# Substitutions in a minibinder against fission yeast Tum1

The target was the probable 3-mercaptopyruvate sulfurtransferase Tum1 of Schizosaccharomyces pombe: MFSVGKKISFILPIKGVLQKLKDNAQKTVLLDATWYLPTDTKNGKKEYLESRLPGAQYFDIDEAKDHKNPLPHMLPPADEFASYVGKLGIDRNTNVIIYDRKGFFSSPRVFWTFKVFGHEHVFLFPNAFNAWKTEGLELETGEPRTPKPVVYEGAKLNKDLVASFDDIVKVIESPDAAGVHIVDARAHERFLGNVPESRPGLASGHIPTSINIPFTETTAAGITAPKPEEDLEKVFSSHGLTDKSVPIITSCGSGVTASVLFAALKECGFKDVRVYDESWSGYGKRANEDSSLLATGP

The starting design was an 81-residue minibinder: DKTEVEREIIIAYYLFLLAEEYLEEGHYDQALEMVNLALKHAHLAHELSKKYGHTDLAEEAKRLIEEIEKLLQEIEDAMQS

Modelled complex:
């Protein structure tokens, strides 16, 4: 009697990736979104220039940003997003498959960025390099090609996927009336306020009313892949996130690992998930100047 | 087995499409690299399909080899211009 619709996941195993790559009816572009913390000695662009999945283009989250904003990784204006991805050969109808060398770390940030600007043909490929090598597939080396630029039409910021500081303030001023969960992807000791932030001028602690789900609780084998959906649902339910209709805002240090939680929540069918793009980089500065914005401890 | 043959055909098609794109863009060295990799995988698919008795896949792999060889010639011709 009841029809059970097949769930279509945006997280693709290598078999699904290869099927899209061989499809001549709709163009597919691989994106290397590798990014490392500023304290890391590795460089994603340098690694991309040395080797990549065949045909991959590099998406640099530190170039594709709002250059007028001193905060890290803030979303670019829509026209600048369109110009950026158009130079990578991506138009509105292009399938975009995003990987990063750590596995499941920075690629969800780029996935979220595409969703924010209304690009629906976007997918994640976790554990890409290991999966590629296990299948006996070659990497591309040498100088990367420069694709023919295309025009990207219709990029428009979808406010339903982005939270502002004002949105956060509304939640903490009236938490019962807001009915929104703020979820912090940072390490537990940063959430508690027990360790200083690496950047100067940021308060130690968290947004009042927020809960802590360090993003590594949602990943397997370190950060190489997301946990299976069944295990993700256990993670979220153990933190009181069981109603898929309740709005959620994810936050972290700068919006990168908040996007890991965004992807994991969407995979589990949570309907209303936004990323607080400023995250602690913006909020922590304000909280350092106004203690009413700051909570510490459990 | 049959899954292994199908995978090699898919890989060959993917690399073939990349080689076509690189040729159109004028990236001849990269096009040559991709088309030769496509040919390698198509030949492997053909060899495995015959070894395992998958005659429909063997015929598909043979047709793909022919298309890849045409593209290889086009790339070589373009490199001489």
């Amino acid at each position: 009697m009841f029809s059970v619709g097949k769930k279509i996941s945006f997280i693709l195993p290598i078999k699904g990736v290869l099927q899209k790559l061989k499809d001549n009816a709709q163009k597919t572009v691989l994106l290397d979104a590798t990014w490392y913390l500023p304290t890391d000695t590795k460089n994603g662009k340098k690694e991309y220039l040395e080797s990549r999945l065949p045909g991959a283009q590099y998406f640099d989250i530190d170039e594709a940003k709002d250059h007028k904003n001193p905060l890290p990784h803030m979303l670019p204006p829509a026209d600048e997003f369109a110009s950026y991805v158009g130079k990578l050969g991506i138009d509105r109808n292009t399938n975009v498959i995003i990987y990063d060398r750590k596995g499941f770390f920075s690629s969800p940030r780029v996935f979220w960025t595409f969703k924010v600007f209304g690009h629906e043909h976007v997918f994640l490929f976790p554990n890409a390099f290991n999966a590629w090598k296990t299948e006996g597939l070659e990497l591309e080396t040498g100088e990367p090609r420069t694709p023919k630029p295309v025009v990207y039409e219709g990029a428009k910021l979808n406010k339903d996927l982005v939270a502002s500081f004002d949105d956060i303030v509304k939640v903490i001023e009236s938490p019962d009336a807001a009915g929104v969960h703020i979820v912090d992807a940072r390490a537990h000791e940063r959430f508690l306020g027990n360790v200083p932030e690496s950047r100067p001028g940021l308060a130690s602690g968290h947004i009042p009313t927020s809960i802590n789900i360090p993003f590594t609780e949602t990943t397997a084998a370190g950060i190489t892949a997301p946990k299976p959906e069944e295990d993700l649902e256990k993670v979220f339910s153990s933190h009181g996130l069981t109603d898929k209709s309740v709005p959620i805002i994810t936050s972290c240090g700068s919006g990168v690992t908040a996007s890991v939680l965004f992807a994991a929540l969407k995979e589990c069918g949570f309907k209303d998930v936004r990323v607080y793009d400023e995250s602690w980089s913006g909020y922590g500065k304000r909280a350092n100047e106004d203690s009413s914005l700051l909570a510490t401890g459990p | 087995d049959k899954t292994e043959v199908e995978r090699e055909i898919i890989i060959a098609y993917y690399l073939f499409l990349l080689a076509e794109e690189y040729l159109e863009e004028g990236h001849y060295d990269q096009a040559l690299e991709m088309v030769n990799l496509a040919l390698k995988h198509a030949h492997l698919a053909h060899e495995l399909s015959k070894k395992y008795g998958h005659t429909d896949l063997a015929e598909e792999a043979k047709r793909l080899i022919e298309e890849i060889e045409k593209l290889l010639q086009e790339i070589e011709d373009a490199m001489q211009s």

The site on Tum1 combined a hydrophobic patch, including Leu18, Leu21, Pro54 and Leu137, with a polar stretch running from helical Glu135 into a loop bearing Glu138, Glu140 and Arg145. The binder laid its first helix across the patch and its second along the loop.

All structures and binding effects described here were computed, and none was measured. Each round began from the best design so far, called the parent sequence.

## Round 1: Y22F

Tyr22, on the binder's first helix, packed against target Glu140 and Arg145 and hydrogen-bonded to Glu140. With phenylalanine in its place, predicted affinity decreased sharply. The binder could no longer be placed reliably, and the substitution was dropped. Since only the hydroxyl had been removed, its bond to Glu140 probably helped to anchor this end of the helix.

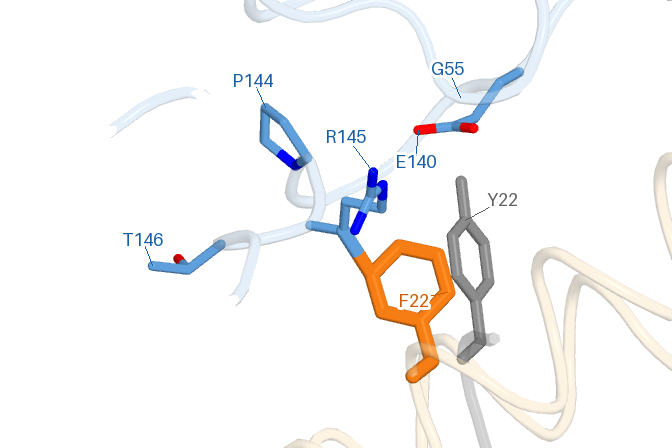
Y22F is shown with the old side chain in gray, the new one in orange, and target Gly55, Glu140, Pro144, Arg145 and Thr146 in blue. Only one of the repeated predictions is pictured each time, with dashes for its possible hydrogen bonds; a bond that most other predictions lack is treated as absent in the text.

## Round 2: I11L

The binder's Ile11, which rested on target Leu137 from the first helix, was exchanged for leucine. This was computed to be strongly unfavorable, so isoleucine stayed. No dependable binding mode emerged. The two side chains are equal in size and similarly hydrophobic, which suggested a problem of shape.

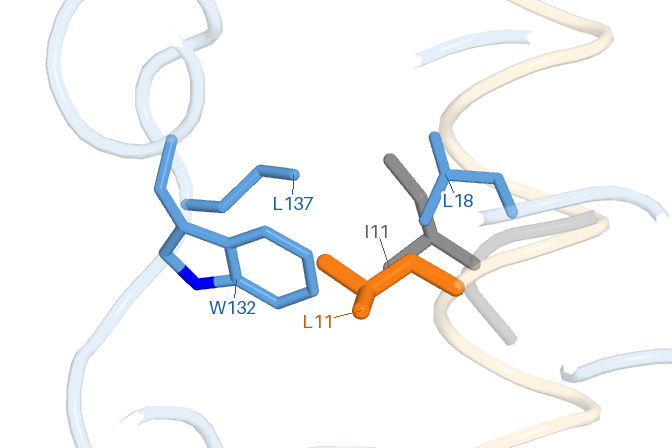
I11L is shown with target Leu18, Trp132 and Leu137.

## Round 3: R7E

One turn earlier, binder Arg7 lay against target Glu135 and formed a salt bridge with it. Changing it to glutamate caused a large decrease in predicted affinity, and the parent sequence stood. The complex had no well-defined arrangement, plausibly because an attraction to Glu135 had become a repulsion.

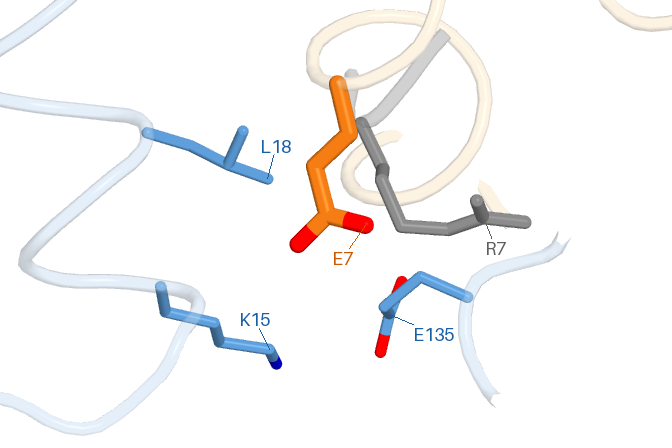
R7E appears beside target Lys15, Leu18 and Glu135.

## Round 4: R7K

Lysine was next tried in place of the same arginine, the partner of target Glu135. Predicted affinity increased, and R7K entered the parent sequence. Lys7 preserved the packing and the salt bridge while adding a hydrogen bond to the backbone of Glu135. Its compact amino group may have reached both the carboxylate and the main chain more easily than the broad guanidinium could.

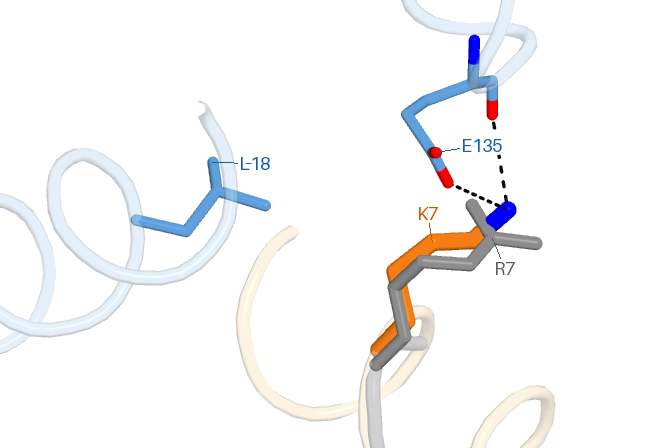
R7K is drawn with target Leu18 and Glu135.

## Round 5: H41S

On the binder's second helix, His41 touched target Glu138 and hydrogen-bonded to it. Serine here was computed to be highly unfavorable and was not kept. The binder's position became uncertain. Serine can also donate a hydrogen bond, but it was probably too short to reach the target loop.

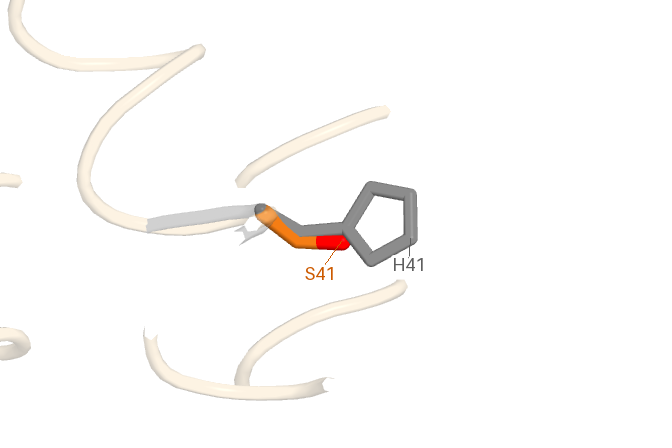
H41S is shown with the old binder superimposed on the new pose.

## Round 6: Y22V

Valine replaced binder Tyr22, whose ring lay against target Glu140 and Arg145. Predicted affinity fell steeply, and tyrosine was retained. No trustworthy pose was obtained. Valine offers neither the ring nor the hydroxyl, and its branching near the backbone suits helices poorly, so several causes were possible.

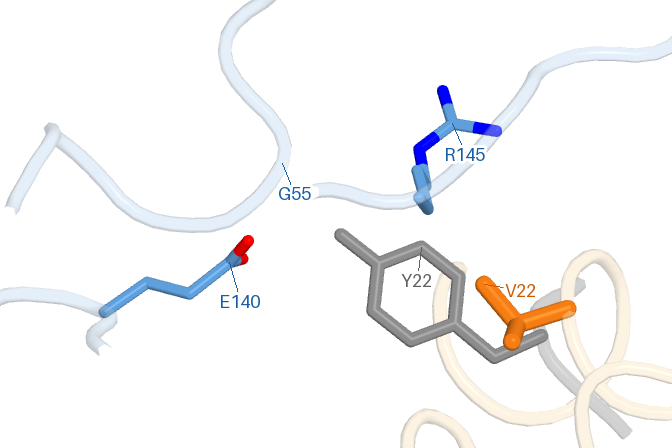
Y22V is shown with target Gly55, Glu140 and Arg145.

## Round 7: Y22E

The same tyrosine, with its hydrogen bond to target Glu140 and its packing against Arg145, was changed to glutamate. The substitution was computed to be very unfavorable and was discarded.

Glu22 did form a salt bridge with target Arg145, but it lost contact with Glu140. Among other shifts, binder Leu18 left target Pro54 for Arg145, and binder Lys7 lost its backbone hydrogen bond. The new ion pair apparently could not make up for removing the phenol and placing an acid near Glu140.

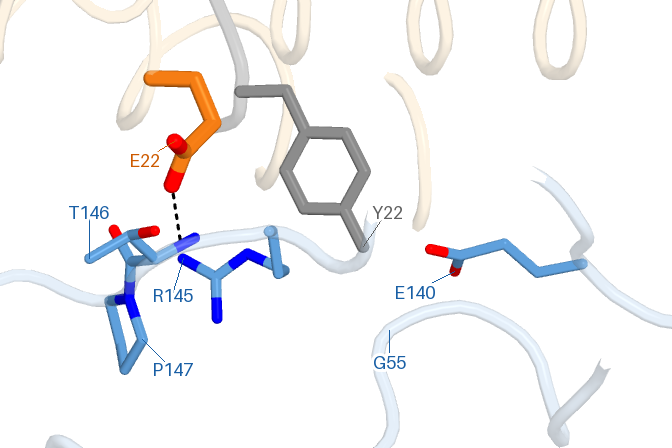
Y22E appears with target Gly55, Glu140, Arg145, Thr146 and Pro147.

## Round 8: H41N

Binder His41, a hydrogen-bond partner of target Glu138, became asparagine. This was computed to be favorable, and H41N was carried forward alongside R7K.

Asn41 itself only grazed target Leu137, so its own contacts did not explain the gain. Further along the helix, however, binder Glu33 now met target Glu140 and hydrogen-bonded to both the side chain and backbone of Thr141. A polar residue smaller than histidine but longer than serine may have let the helix settle better against the loop.

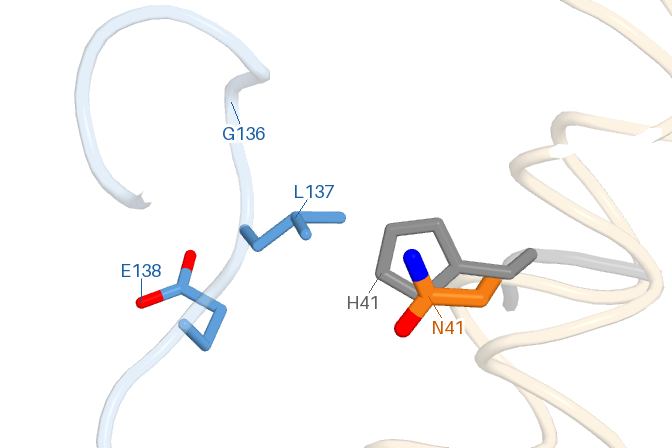
H41N is drawn with target Gly136, Leu137 and Glu138.

## Round 9: L44H

Leu44, on the binder's second helix, had no persistent contact with the target. When histidine replaced it, predicted affinity decreased, leaving the parent sequence unchanged. His44 found no lasting partner either. Binder Lys40 gained packing against target Glu138 and binder Tyr22 lost its packing against target Glu140, but these shifts offered no clear explanation.

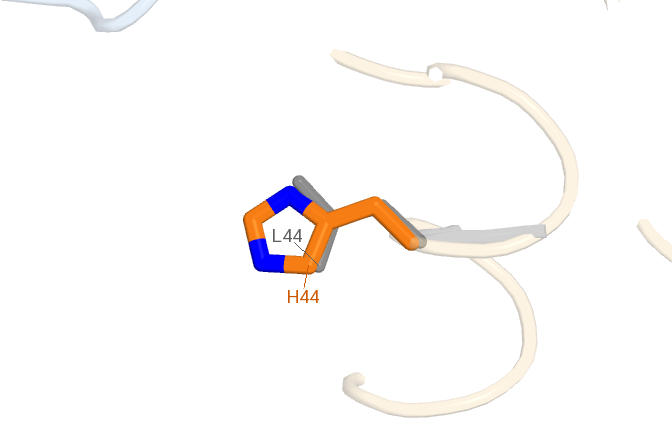
L44H is shown on the binder, with no target residue near enough to draw.

## Round 10: L44E

Glutamate was then substituted for Leu44, which stood clear of the target. The decrease in predicted affinity was large, and the variant was set aside. There was no reliable complex to inspect, though repulsion from the target's acidic Glu135 and Glu138 was a reasonable guess.

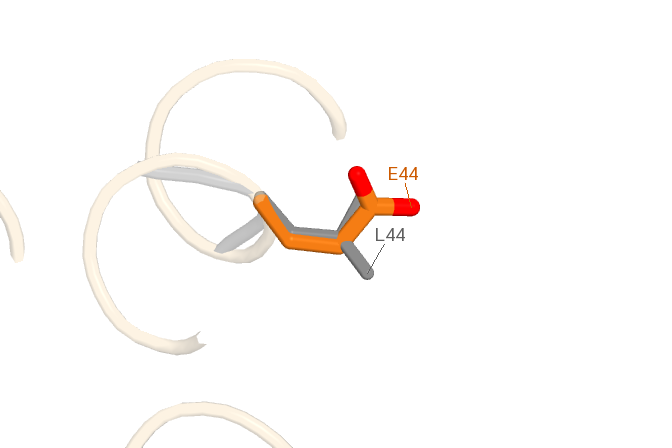
L44E is shown with the old binder overlaid on the new pose.

## Round 11: L44R

Arginine took the place of the same leucine, still without a target partner. Predicted affinity rose, and L44R joined the parent sequence.

Arg44 made no stable contact in this model. Binder Glu33 added a hydrogen bond to the backbone of target Gly142, while binder Tyr22 lost its packing against target Glu140. Longer-range attraction to the acidic surface would fit the series, since glutamate fared worst and largely neutral histidine brought no benefit.

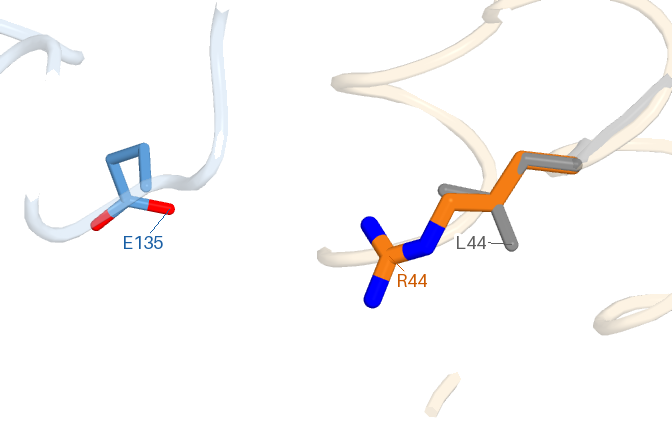
L44R appears with target Glu135.

## Round 12: K7L and I11V

Leucine replaced binder Lys7, which was bonded to target Glu135, and valine replaced binder Ile11, which by now touched target Trp132 as well as Leu137. Predicted affinity was essentially unchanged, and neither substitution was adopted.

Both new side chains packed against target Leu18 and Leu137, and Leu7 still touched Glu135. Binder Arg44 also gained a hydrogen bond to the backbone of target Gly136. These additions may have offset the loss of the lysine's polar bonds and the Trp132 contact, but the two substitutions could not be judged separately.

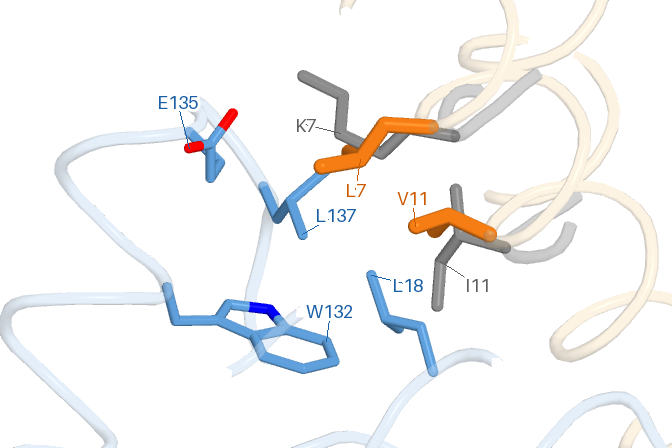
K7L and I11V are shown with target Leu18, Trp132, Glu135 and Leu137.

## Round 13: K40R and N41V

Binder Lys40 and Asn41, then in only glancing contact with target Glu138 and Leu137 respectively, became arginine and valine. The pair was computed to be strongly unfavorable and went no further. The binder had no convincing placement. Losing a polar side chain at position 41 may have mattered, although the arginine could also have been responsible.

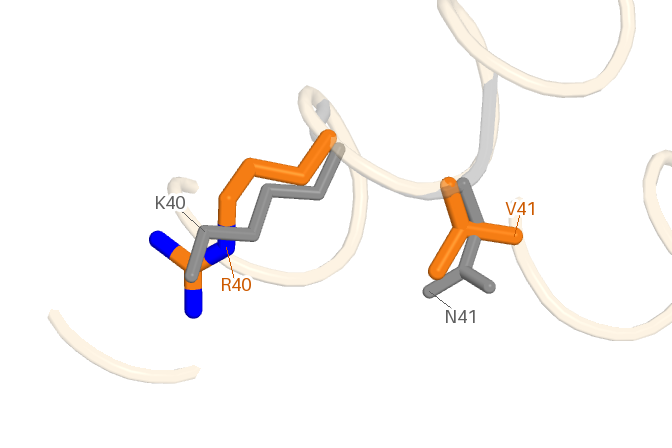
K40R and N41V are shown with the old binder aligned to the new pose.

## Round 14: I11L and E33Y

Leucine replaced binder Ile11, which sat against target Trp132 and Leu137. Tyrosine replaced binder Glu33, which hydrogen-bonded to target Thr141 and Gly142 but lay near the like charge of Glu140. Predicted affinity dropped greatly, and the parent sequence was kept.

Leu11 retained both of the isoleucine's partners, and Tyr33 still engaged target Glu140 and Thr141. Elsewhere, despite some new loop contacts, binder Tyr22 lost its hydrogen bond to Glu140, and binder Lys7 lost its bond to the target backbone. I11L had been very unfavorable alone, so the result said little about Tyr33.

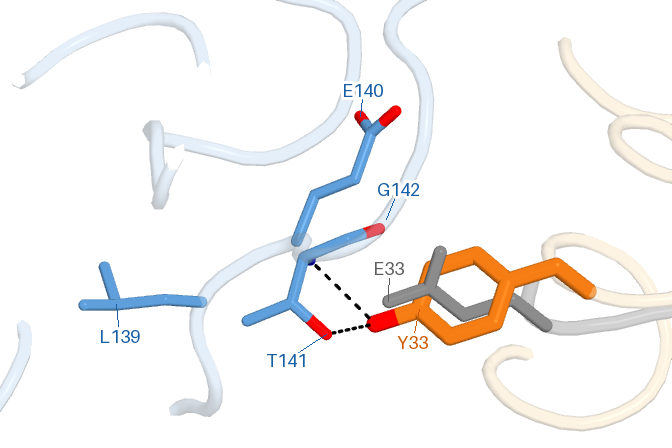
E33Y is drawn with target Leu139, Glu140, Thr141 and Gly142.

## Round 15: E8Y and I11M

Binder Glu8, which only brushed target Glu135, became tyrosine, while Ile11, against target Trp132 and Leu137, became methionine. Together they were computed to be favorable, and both were kept.

Tyr8 lay on target Leu137, and Met11 reached target Leu18 while holding Trp132 and Leu137. Binder Lys7 also gained contact with Leu137, and binder Asn41 hydrogen-bonded to target Glu138. Fuller coverage of the hydrophobic patch and removal of an acid near Glu135 were both plausible causes, and neither substitution could be credited alone.

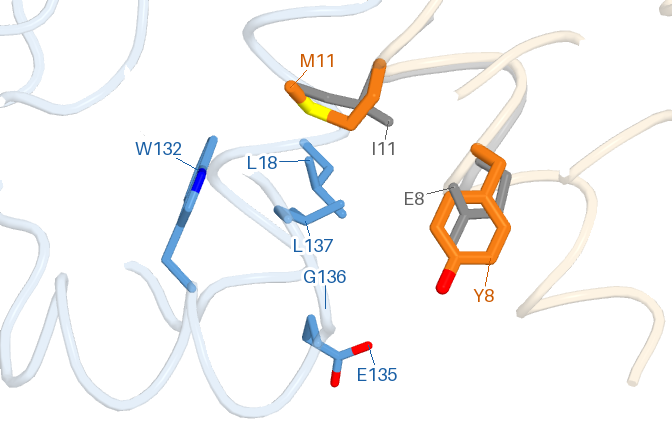
E8Y and I11M appear with target Leu18, Trp132, Glu135, Gly136 and Leu137.

## The final design and what Tum1 favored

The best design carried R7K, E8Y, I11M, H41N and L44R, and its predicted affinity was far above that of the start: DKTEVEKYIIMAYYLFLLAEEYLEEGHYDQALEMVNLALKNAHRAHELSKKYGHTDLAEEAKRLIEEIEKLLQEIEDAMQS

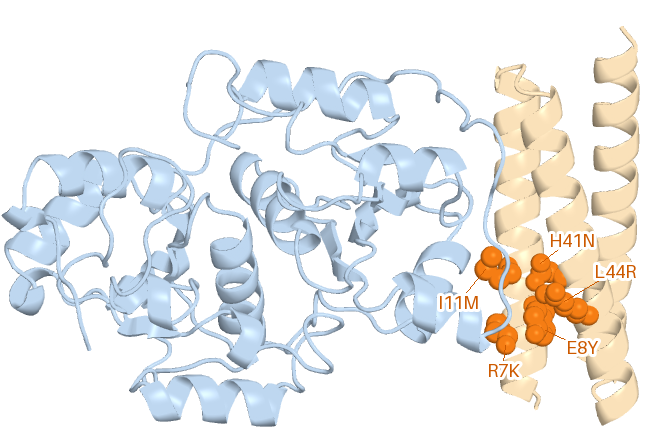
The final complex is shown with the target in pale blue, the binder in pale orange, and the side chains that differ from the start as orange spheres.

In this confidently modelled complex, the binder's first helix supplied the hydrophobic contacts. Its Ile10, Tyr14, Leu15 and Leu18, none of them varied, covered target Leu18, Leu21, Pro54 and Gly55. Beside them, the predictions favored Tyr8 together with flexible Met11 over target Leu137, and lysine at position 7 facing target Glu135. At the far end they favored Tyr22, with its hydroxyl on target Glu140, while binder Glu21 and Glu25 paired with target Arg145.

On the second helix, the predictions favored a medium-sized polar residue, asparagine, at position 41 and a positive one, arginine, at 44. Both ultimately joined binder Lys40 around target Glu138. The predictions argued against acids at binder positions 7 and 44, histidine at 44, leucine at 11, serine at 41, and every replacement tried for Tyr22, even phenylalanine.